# Substitutions in a 70-residue minibinder against a Flavobacterium transposase domain

The target is a transposase IS204/IS1001/IS1096/IS1165 DDE domain-containing protein from Flavobacterium, possibly one domain of it.

Target sequence: MANNMQLAARMSFPESNLVTDRFHVVKLVMEALQHQRIKLRWDAIEKENQAIKQAKELGTKYIPITLENDDTPKQLLARSRYIIAKKENHWTTNQKIRAELLFKNYPLLHQAYKNTLEFRNIYEQTLKEIAKDQIINWIEETKLLKLNDFNTAANSLKYHLETILNFFIKRHTNANTESFNSKIKLFRANQRGVVDVKFFLFRMEKLFA

Starting binder sequence: PDPEKIEILKQMLLEYNFSRDELKYVFEQIFKVVGLSDEDSQNVIEDFELSYGSFEENVNDVFSQIMELL

A model of the two together, with the target as the first chain:
Amino acid sequence: MANNMQLAARMSFPESNLVTDRFHVVKLVMEALQHQRIKLRWDAIEKENQAIKQAKELGTKYIPITLENDDTPKQLLARSRYIIAKKENHWTTNQKIRAELLFKNYPLLHQAYKNTLEFRNIYEQTLKEIAKDQIINWIEETKLLKLNDFNTAANSLKYHLETILNFFIKRHTNANTESFNSKIKLFRANQRGVVDVKFFLFRMEKLFA
Amino acid sequence: PDPEKIEILKQMLLEYNFSRDELKYVFEQIFKVVGLSDEDSQNVIEDFELSYGSFEENVNDVFSQIMELL
Repeated sequence: MANNMQLAARMSFPESNLVTDRFHVVKLVMEALQHQRIKLRWDAIEKENQAIKQAKELGTKYIPITLENDDTPKQLLARSRYIIAKKENHWTTNQKIRAELLFKNYPLLHQAYKNTLEFRNIYEQTLKEIAKDQIINWIEETKLLKLNDFNTAANSLKYHLETILNFFIKRHTNANTESFNSKIKLFRANQRGVVDVKFFLFRMEKLFA
Repeated sequence: PDPEKIEILKQMLLEYNFSRDELKYVFEQIFKVVGLSDEDSQNVIEDFELSYGSFEENVNDVFSQIMELL
């Protein structure tokens, strides 16, 4: 459990590939935001585990603390992954309710979310000089959050600033994005794939039997 | 569900190299076995469908999400 969450938090910025690709630069910033959510969820899990242990030692029944929408704090934070990955206008009704409750309970996470929205909006600029000033200002504002993962992202952007700005010089960037997508997708023979899927599912059923 | 069995399942899945369509189907079966709600399962699968990661990156991410939601 803890190892998988720590692995997600340790993703680093590959020097040559991430800096020049809009997708990877935005991903770096969004990962800093998700790392903050994950840290808060780990704290909520720890508090829940301690409350369960205390109830067991006292011989009482553990009663989960629930919020207005019946989420526990750990459930709210887990489901918030999908909320903070989206702009506000893409939220479902349930996600909007969770977002309001989330940001009420975690105001620093709300500041971090708005900070990442500002960064995503910079890529709508068509002029390099405007984007440069906005990225520099964003870096300074981000450091004022005093969040380690955001400081790491801001320092990486500062170090690679000139390469990042090359995006705003080029008007046609779709070829690079499509190249990364094609390198990721894998195709397998249908016959072997069907057998392998059936075998995996059989092994899974035995493991959980 | 048992976190140790979930970790074993993750390692078993990493032995393979499924296509994205195959992996989507496999994840849907995993969500049922581990007991994710329909809402959580839909959110995880929609996030996976938008991902750009390698097979291993997607497996690691989805299992991290499962552990967060349970």

Every structure here is a computed model, and whether a change helps, hurts or leaves binding alone was likewise judged by computation, not measured. Each step is compared with the baseline, meaning the best design so far.

## Step 1: D47->N + F55->Y

D47, on the binder's helix 3, forms a salt bridge with target R81 and packs against target Y82. F55, on helix 4, has no steady contact with the target. With D47->N + F55->Y in place, the binder is predicted to outbind the baseline, and it becomes the new baseline. N47 gives up the salt bridge but stays against Y82, while Y55 still touches nothing on the target. Elsewhere, binder N43 gains a hydrogen bond to target Q95, E46 a salt bridge with K86, and E68 one with R41. These new polar contacts probably outweigh the lost one, though the share of each substitution is unknown.

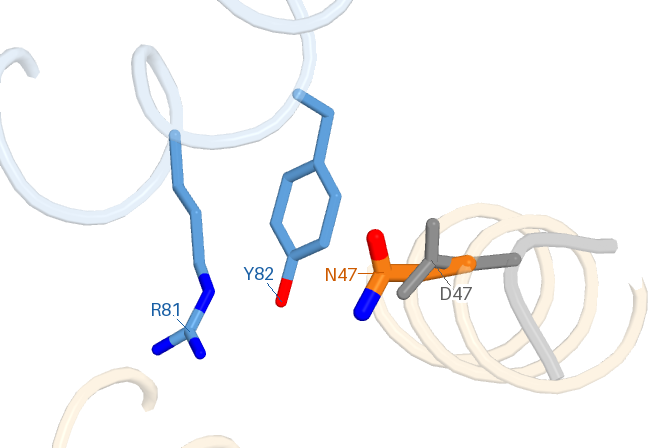
Close-up of D47->N, with the old side chain in gray, the new one in orange and target residues R81 and Y82 in blue. Throughout, dashed lines are the polar contacts of just the one model drawn; the text follows the consensus of the predictions, so the two can differ.

## Step 2: Y25->F

Y25, on helix 2, packs on target V197. The substitution removes only its hydroxyl. Calculations indicate that Y25->F disfavors complex formation with the target, so the baseline stays as it was. F25 still packs on V197. The differences lie farther off: E46 loses its salt bridge with K86, and Q65 loses its contacts with Y82, while N43 gains a hydrogen bond to Y82 and S64 one to R81. The hydroxyl had no listed target contact, so its effect is probably indirect.

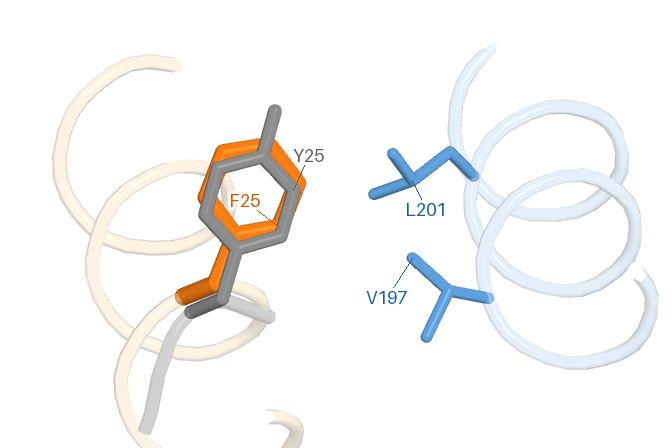
Close-up of Y25->F beside target residues V197 and L201.

## Step 3: E39->K + Q65->R

Here two positions facing a basic part of the target become basic themselves. E39, on helix 3, forms a salt bridge with target R98. Q65, on helix 4, packs on R81 and Y82 and hydrogen-bonds to Y82. The binder bearing E39->K + Q65->R is predicted to underperform the baseline by a wide margin, and it is set aside. The pose shifts. K39 has no steady contact, and R65 pairs with target E46 instead. The salt bridges from D40 to R79 and from E68 to R37 also go. Placing positive charge near target arginines is the likely problem, but the pair can't be separated.

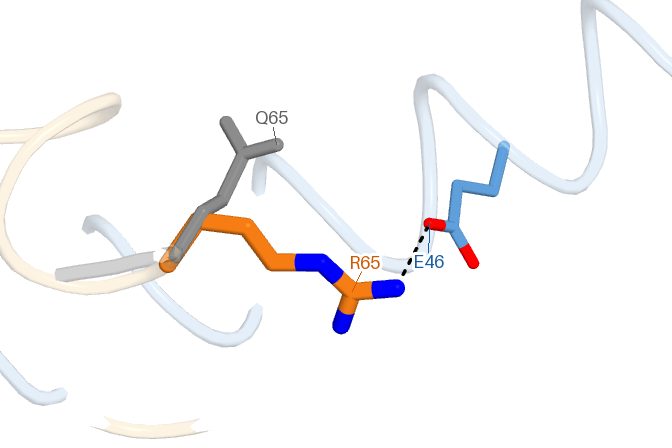
Close-up of Q65->R near target residue E46, with the old binder laid onto the new pose.

## Step 4: V34->I + E39->D

V34, near the end of helix 2, makes only marginal contact with target F208. E39 again holds R98 through a salt bridge. The V34->I + E39->D form of the binder is predicted to grip the target far less tightly, and the baseline is unchanged. Yet I34 now packs on F208, D39 keeps the bridge to R98, and S64 gains a hydrogen bond to R81. The one listed loss is L69's packing on Y82. That seems too little to explain so large a drop.

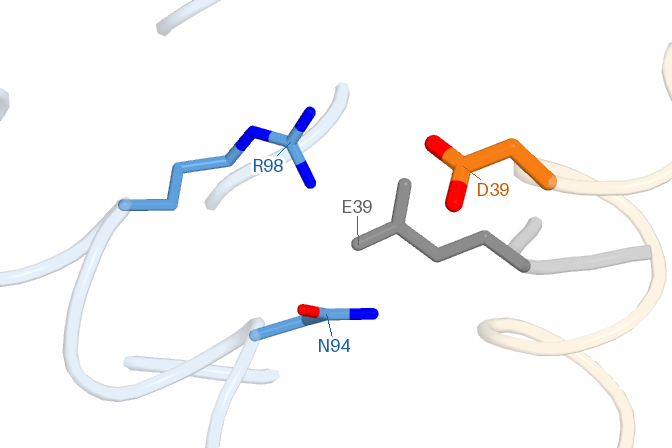
Close-up of E39->D with target residues N94 and R98.

## Step 5: L13->D + E39->A

L13, on helix 1, packs on target F200. E39 supplies the salt bridge to R98. The model says L13->D + E39->A greatly weakens the interface with the target, so neither substitution is carried forward. No reliable placement of the variant emerges, so its new contacts can't be read. A likely reason is that a charged aspartate suits the aromatic F200 poorly where leucine had packed, while alanine can't replace the lost charge at 39.

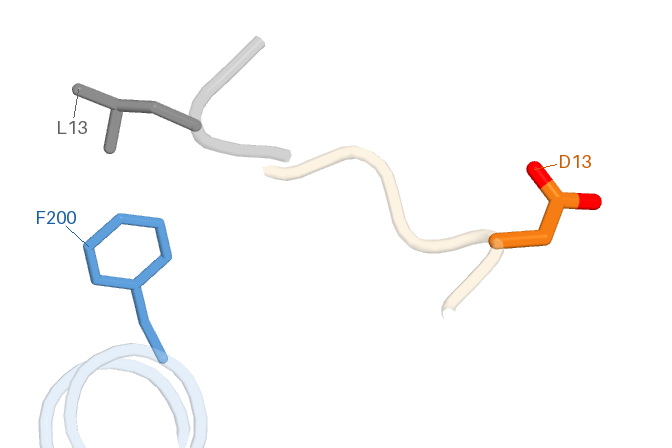
Close-up of L13->D at target residue F200, with the variant laid onto the earlier design's pose.

## Step 6: F18->Y + V33->I

F18, in the loop after helix 1, packs on target D196, V197 and F200. V33, on helix 2, packs on M204 and F208. Mutant F18->Y + V33->I; predicted target binding about the same, and the baseline is kept. Y18 still packs on V197 and F200 but no longer on D196. I33 keeps both of its partners, and neighboring V34 now reaches F208. Both replacements preserve the general character of the side chain, which probably explains the small effect.

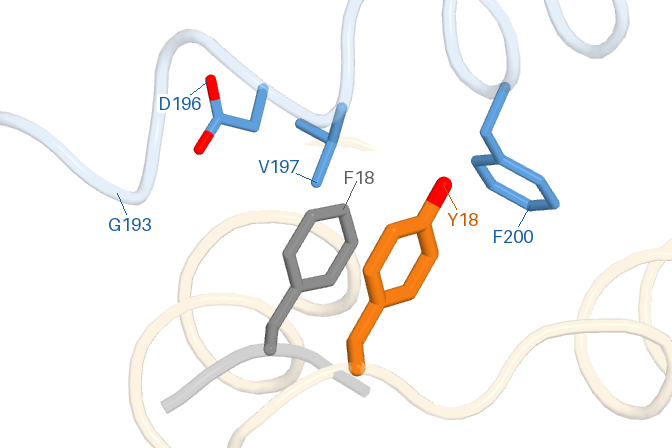
Close-up of F18->Y among target residues G193, D196, V197 and F200.

## Step 7: E15->V

E15, on helix 1, forms a salt bridge with target R203. With E15->V in place, the binder is predicted to fall far short of the baseline, which therefore stands. V15 has no steady target contact. The hydrogen bond from Y16 to R203 goes too, along with N43's to Q95 and E46's salt bridge with K86. I6 picks up packing on F208, and S64 a hydrogen bond to R81. The likely reason is that valine carries no charge to pair with the arginine.

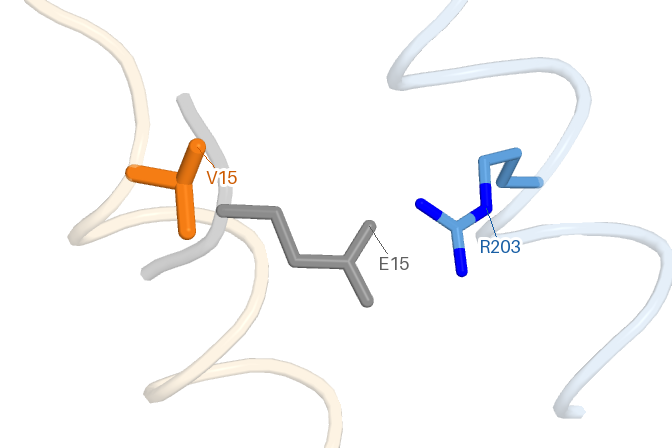
Close-up of E15->V at target residue R203.

## Step 8: L13->W + E68->Q

L13 packs on target F200. E68, on helix 4, forms salt bridges with R37, R41 and R81 and packs on R41 and A78, while its backbone hydrogen-bonds to R41. Calculations indicate that L13->W + E68->Q strongly disfavors complex formation with the target, and the baseline remains. W13 still packs on F200, but Q68 keeps only its packing on R41. L69 also leaves A78, while Y25 gains packing on L201. Losing the negative charge among three arginines is the likelier cause, although W13 was not tested alone.

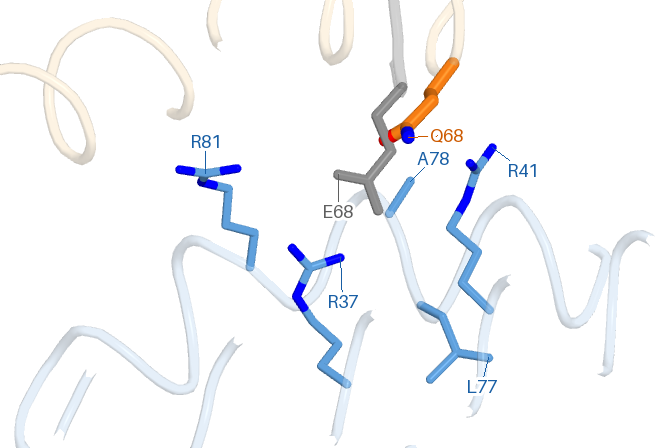
Close-up of E68->Q among target residues R37, R41, L77, A78 and R81.

## Step 9: E15->W

This step returns to E15 and its salt bridge with target R203, now with a large aromatic replacement. The binder bearing E15->W is predicted to underperform the baseline by a large margin, and the glutamate stays. W15 finds no steady contact with the target, though I6 gains packing on F208. As with valine, the missing negative charge is the probable reason, and added bulk doesn't make up for it.

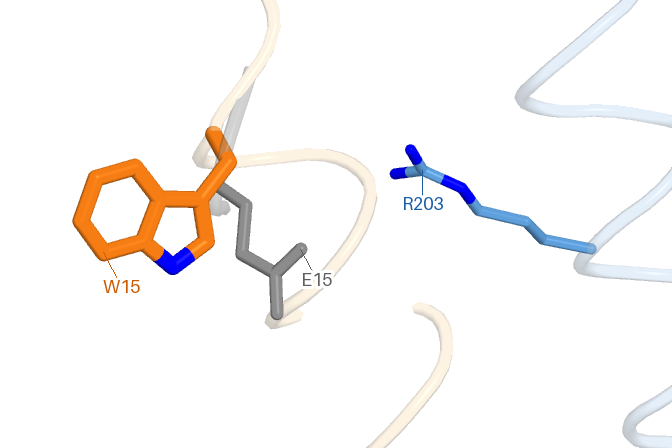
Close-up of E15->W at target residue R203.

## Step 10: E22->L

E22, on helix 2, packs on target G193 and V197 and has no salt bridge. The E22->L form of the binder is predicted to grip the target less tightly, so the baseline keeps E22. L22 packs on the same two residues, and no other contact changes. The contacts therefore don't explain the result.

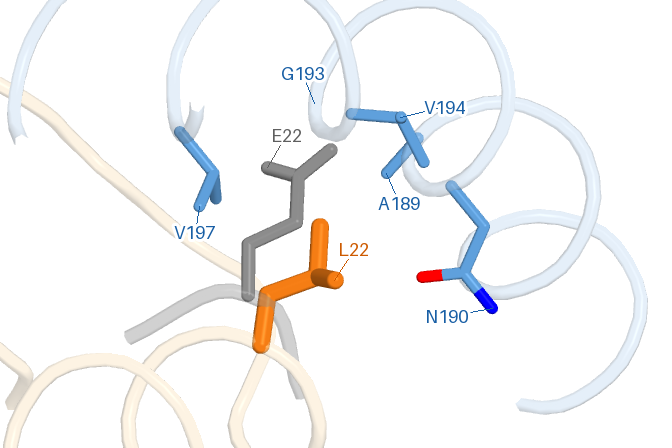
Close-up of E22->L among target residues A189, N190, G193, V194 and V197.

## Step 11: V33->L + D61->W

V33 packs on target M204 and F208. D61, on helix 4, forms a salt bridge with R81. The model says V33->L + D61->W greatly weakens the interface with the target, and the baseline is retained. L33 keeps both partners, and W61 packs on R81 without a salt bridge. The pose shifts, Y52 gains packing on K27, and the salt bridges from E39 to R98 and from D40 to R79 disappear. Lost charge pairing is a plausible cause, but the two substitutions remain entangled.

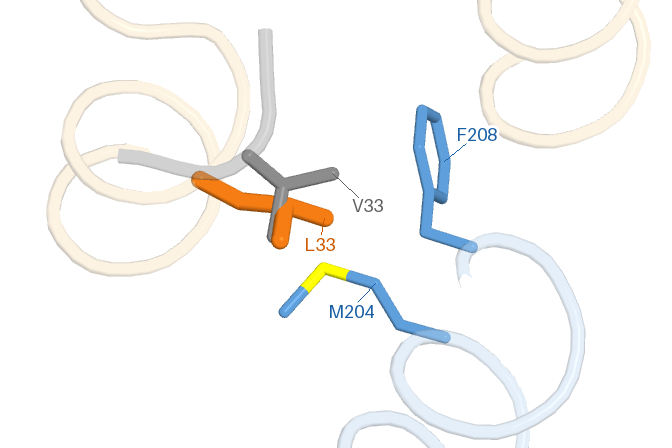
Close-up of V33->L at target residues M204 and F208.

## Step 12: E49->D + L50->Q

E49 and L50 sit side by side on helix 3, and neither has a steady contact with the target. Mutant E49->D + L50->Q; predicted target binding enhanced, and both substitutions join the baseline. D49 and Q50 don't touch the target either. The one listed change is a new hydrogen bond from E39 to target N94. Any benefit is probably indirect, and which substitution matters is unknown.

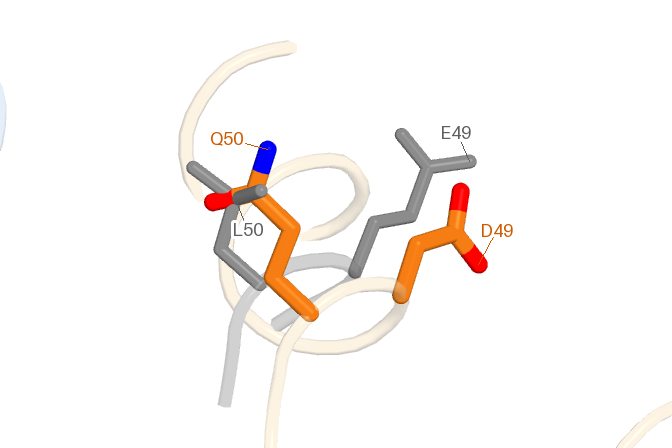
Close-up of E49->D and L50->Q, where no target residue is close enough to be drawn.

## Step 13: S37->D

S37 lies in the loop before helix 3 and has no steady contact with the target. With S37->D in place, the binder is predicted to outbind the baseline, and D37 is carried forward. The new side chain forms a salt bridge with target R79. Since this is a lone substitution, the added opposite charge is a likely reason.

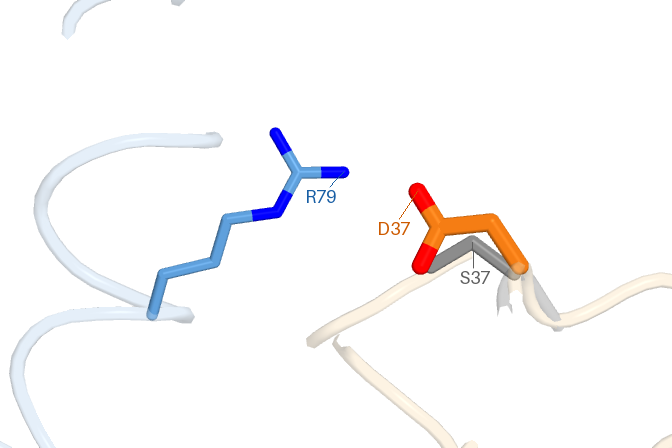
Close-up of S37->D at target residue R79.

## Step 14: D37->E + Y52->A

D37 holds its salt bridge with target R79. Y52, in the loop between helices 3 and 4, packs on F23, E178 and S182. Calculations indicate that D37->E + Y52->A strongly disfavors complex formation with the target, so the baseline keeps D37 and Y52. E37 retains the bridge to R79, whereas A52 has no steady contact. The loss of the large aromatic side chain is the likelier cause, though the pair was tested only together.

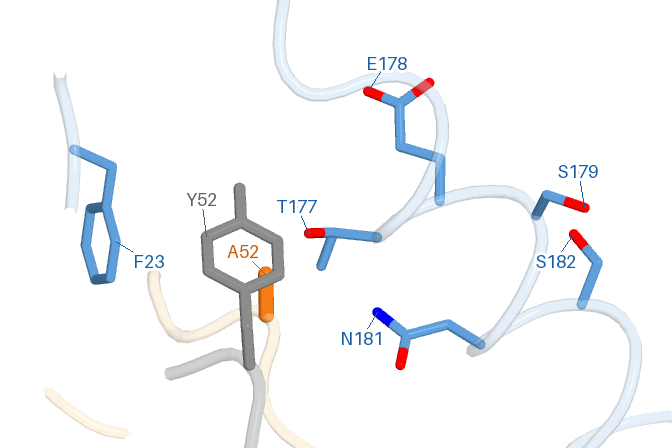
Close-up of Y52->A among target residues F23, T177, E178, S179, N181 and S182.

## Step 15: I30->R + D40->N

I30, on helix 2, packs on target F200 and M204. D40, on helix 3, forms a salt bridge with R79. The binder bearing I30->R + D40->N is predicted to do far worse than the baseline, which is left unchanged. The model can't place this variant reliably, so new contacts can't be described. A charged arginine probably fits poorly against the nonpolar F200 and M204, and asparagine lacks the charge that paired with R79.

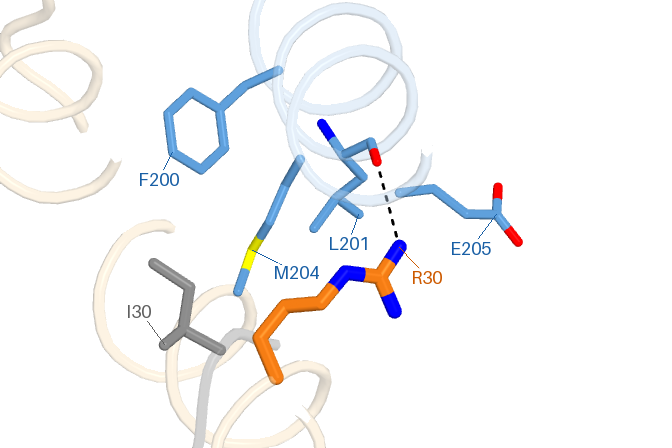
Close-up of I30->R among target residues F200, L201, M204 and E205.

## Step 16: E22->T

E22 packs on target G193 and V197, as before. The E22->T form of the binder is predicted to grip the target about as tightly, and the baseline still carries glutamate. T22 no longer packs on G193 and only grazes V197. This position probably contributes little through its own contacts.

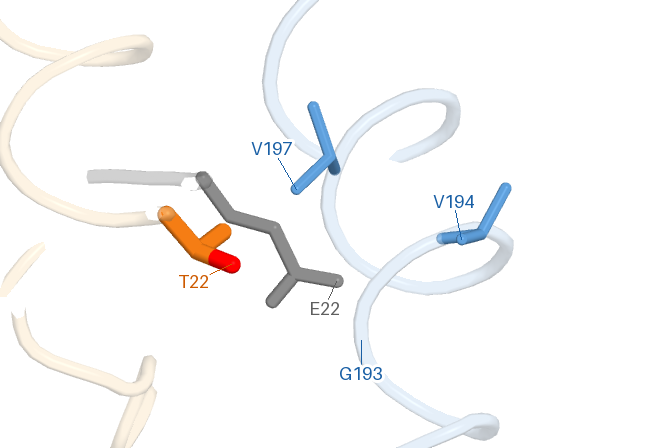
Close-up of E22->T among target residues G193, V194 and V197.

## Step 17: Y16->N + E68->R

Y16, in the loop after helix 1, packs on target D196 and F200 and hydrogen-bonds to R203. E68 forms salt bridges with R37 and R81 and packs on R41 and A78, while its backbone hydrogen-bonds to R41. The model says Y16->N + E68->R greatly weakens the interface with the target, and the baseline holds. N16 makes only slight contact with F200, and R68 sits close to R41 and R81, which share its positive charge. The pose shifts, and the salt bridges from E15 to R203 and D37 to R79 are lost. Charge repulsion at 68 and the lost aromatic ring at 16 may both contribute.

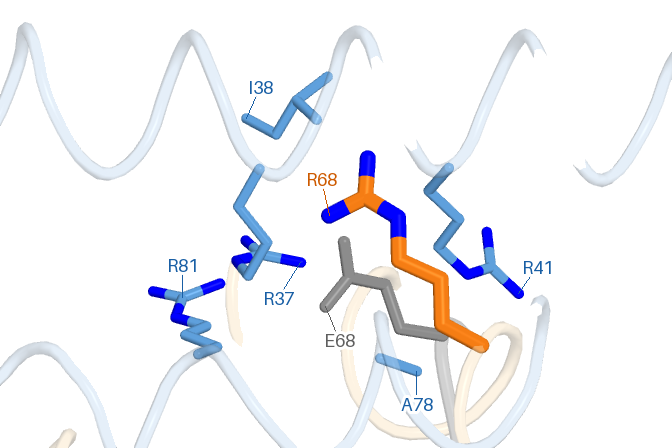
Close-up of E68->R among target residues R37, I38, R41, A78 and R81.

## The final design

The best design is the baseline from Step 13, which carries D47->N, F55->Y, E49->D, L50->Q and S37->D. It is predicted to bind far better than the starting design.

Final binder sequence: PDPEKIEILKQMLLEYNFSRDELKYVFEQIFKVVGLDDEDSQNVIENFDQSYGSYEENVNDVFSQIMELL

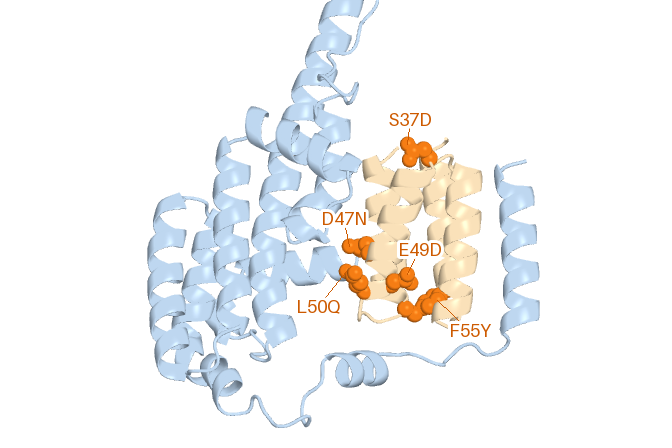
The whole final complex, with the target in pale blue, the binder in pale orange and the side chains that differ from the start shown as orange spheres.

## What this target wants from a binder

The predictions favor acidic side chains facing the target's arginines. The clearest case is binder position 15, where glutamate pairs with R203 and both uncharged replacements, each tested alone, fare far worse. Aspartate at 37, facing R79, is also supported by a lone substitution. Glutamate at 68, among R37, R41 and R81, looks important, as do the acids at 39, 40 and 61, but those positions were changed only alongside others. Not every acid is needed: D47->N was part of an improvement. At 39, even aspartate came with a large loss, in a pair that the contacts don't explain.

The second need is a nonpolar surface on helices 1 and 2, where L9, M12, L13, V26, I30 and V33 meet target F200, M204, L207 and F208. Isoleucine at 33 appears tolerated, while the variants placing charge at 13 or 30 fare far worse, each with a partner substitution. Aromatic residues suit 16, 18 and 52, with tyrosine tolerated at 18. At 25, tyrosine is favored over phenylalanine. Position 22 accepts threonine but not leucine as readily, so extra greasiness is no sure gain.

What to avoid, on these predictions, is positive charge near the arginines, charge against the nonpolar patch, and trading a salt bridge for bulk. Positions 49, 50 and 55 don't touch the target, yet took part in improvements, so residues away from the contact surface deserve testing too.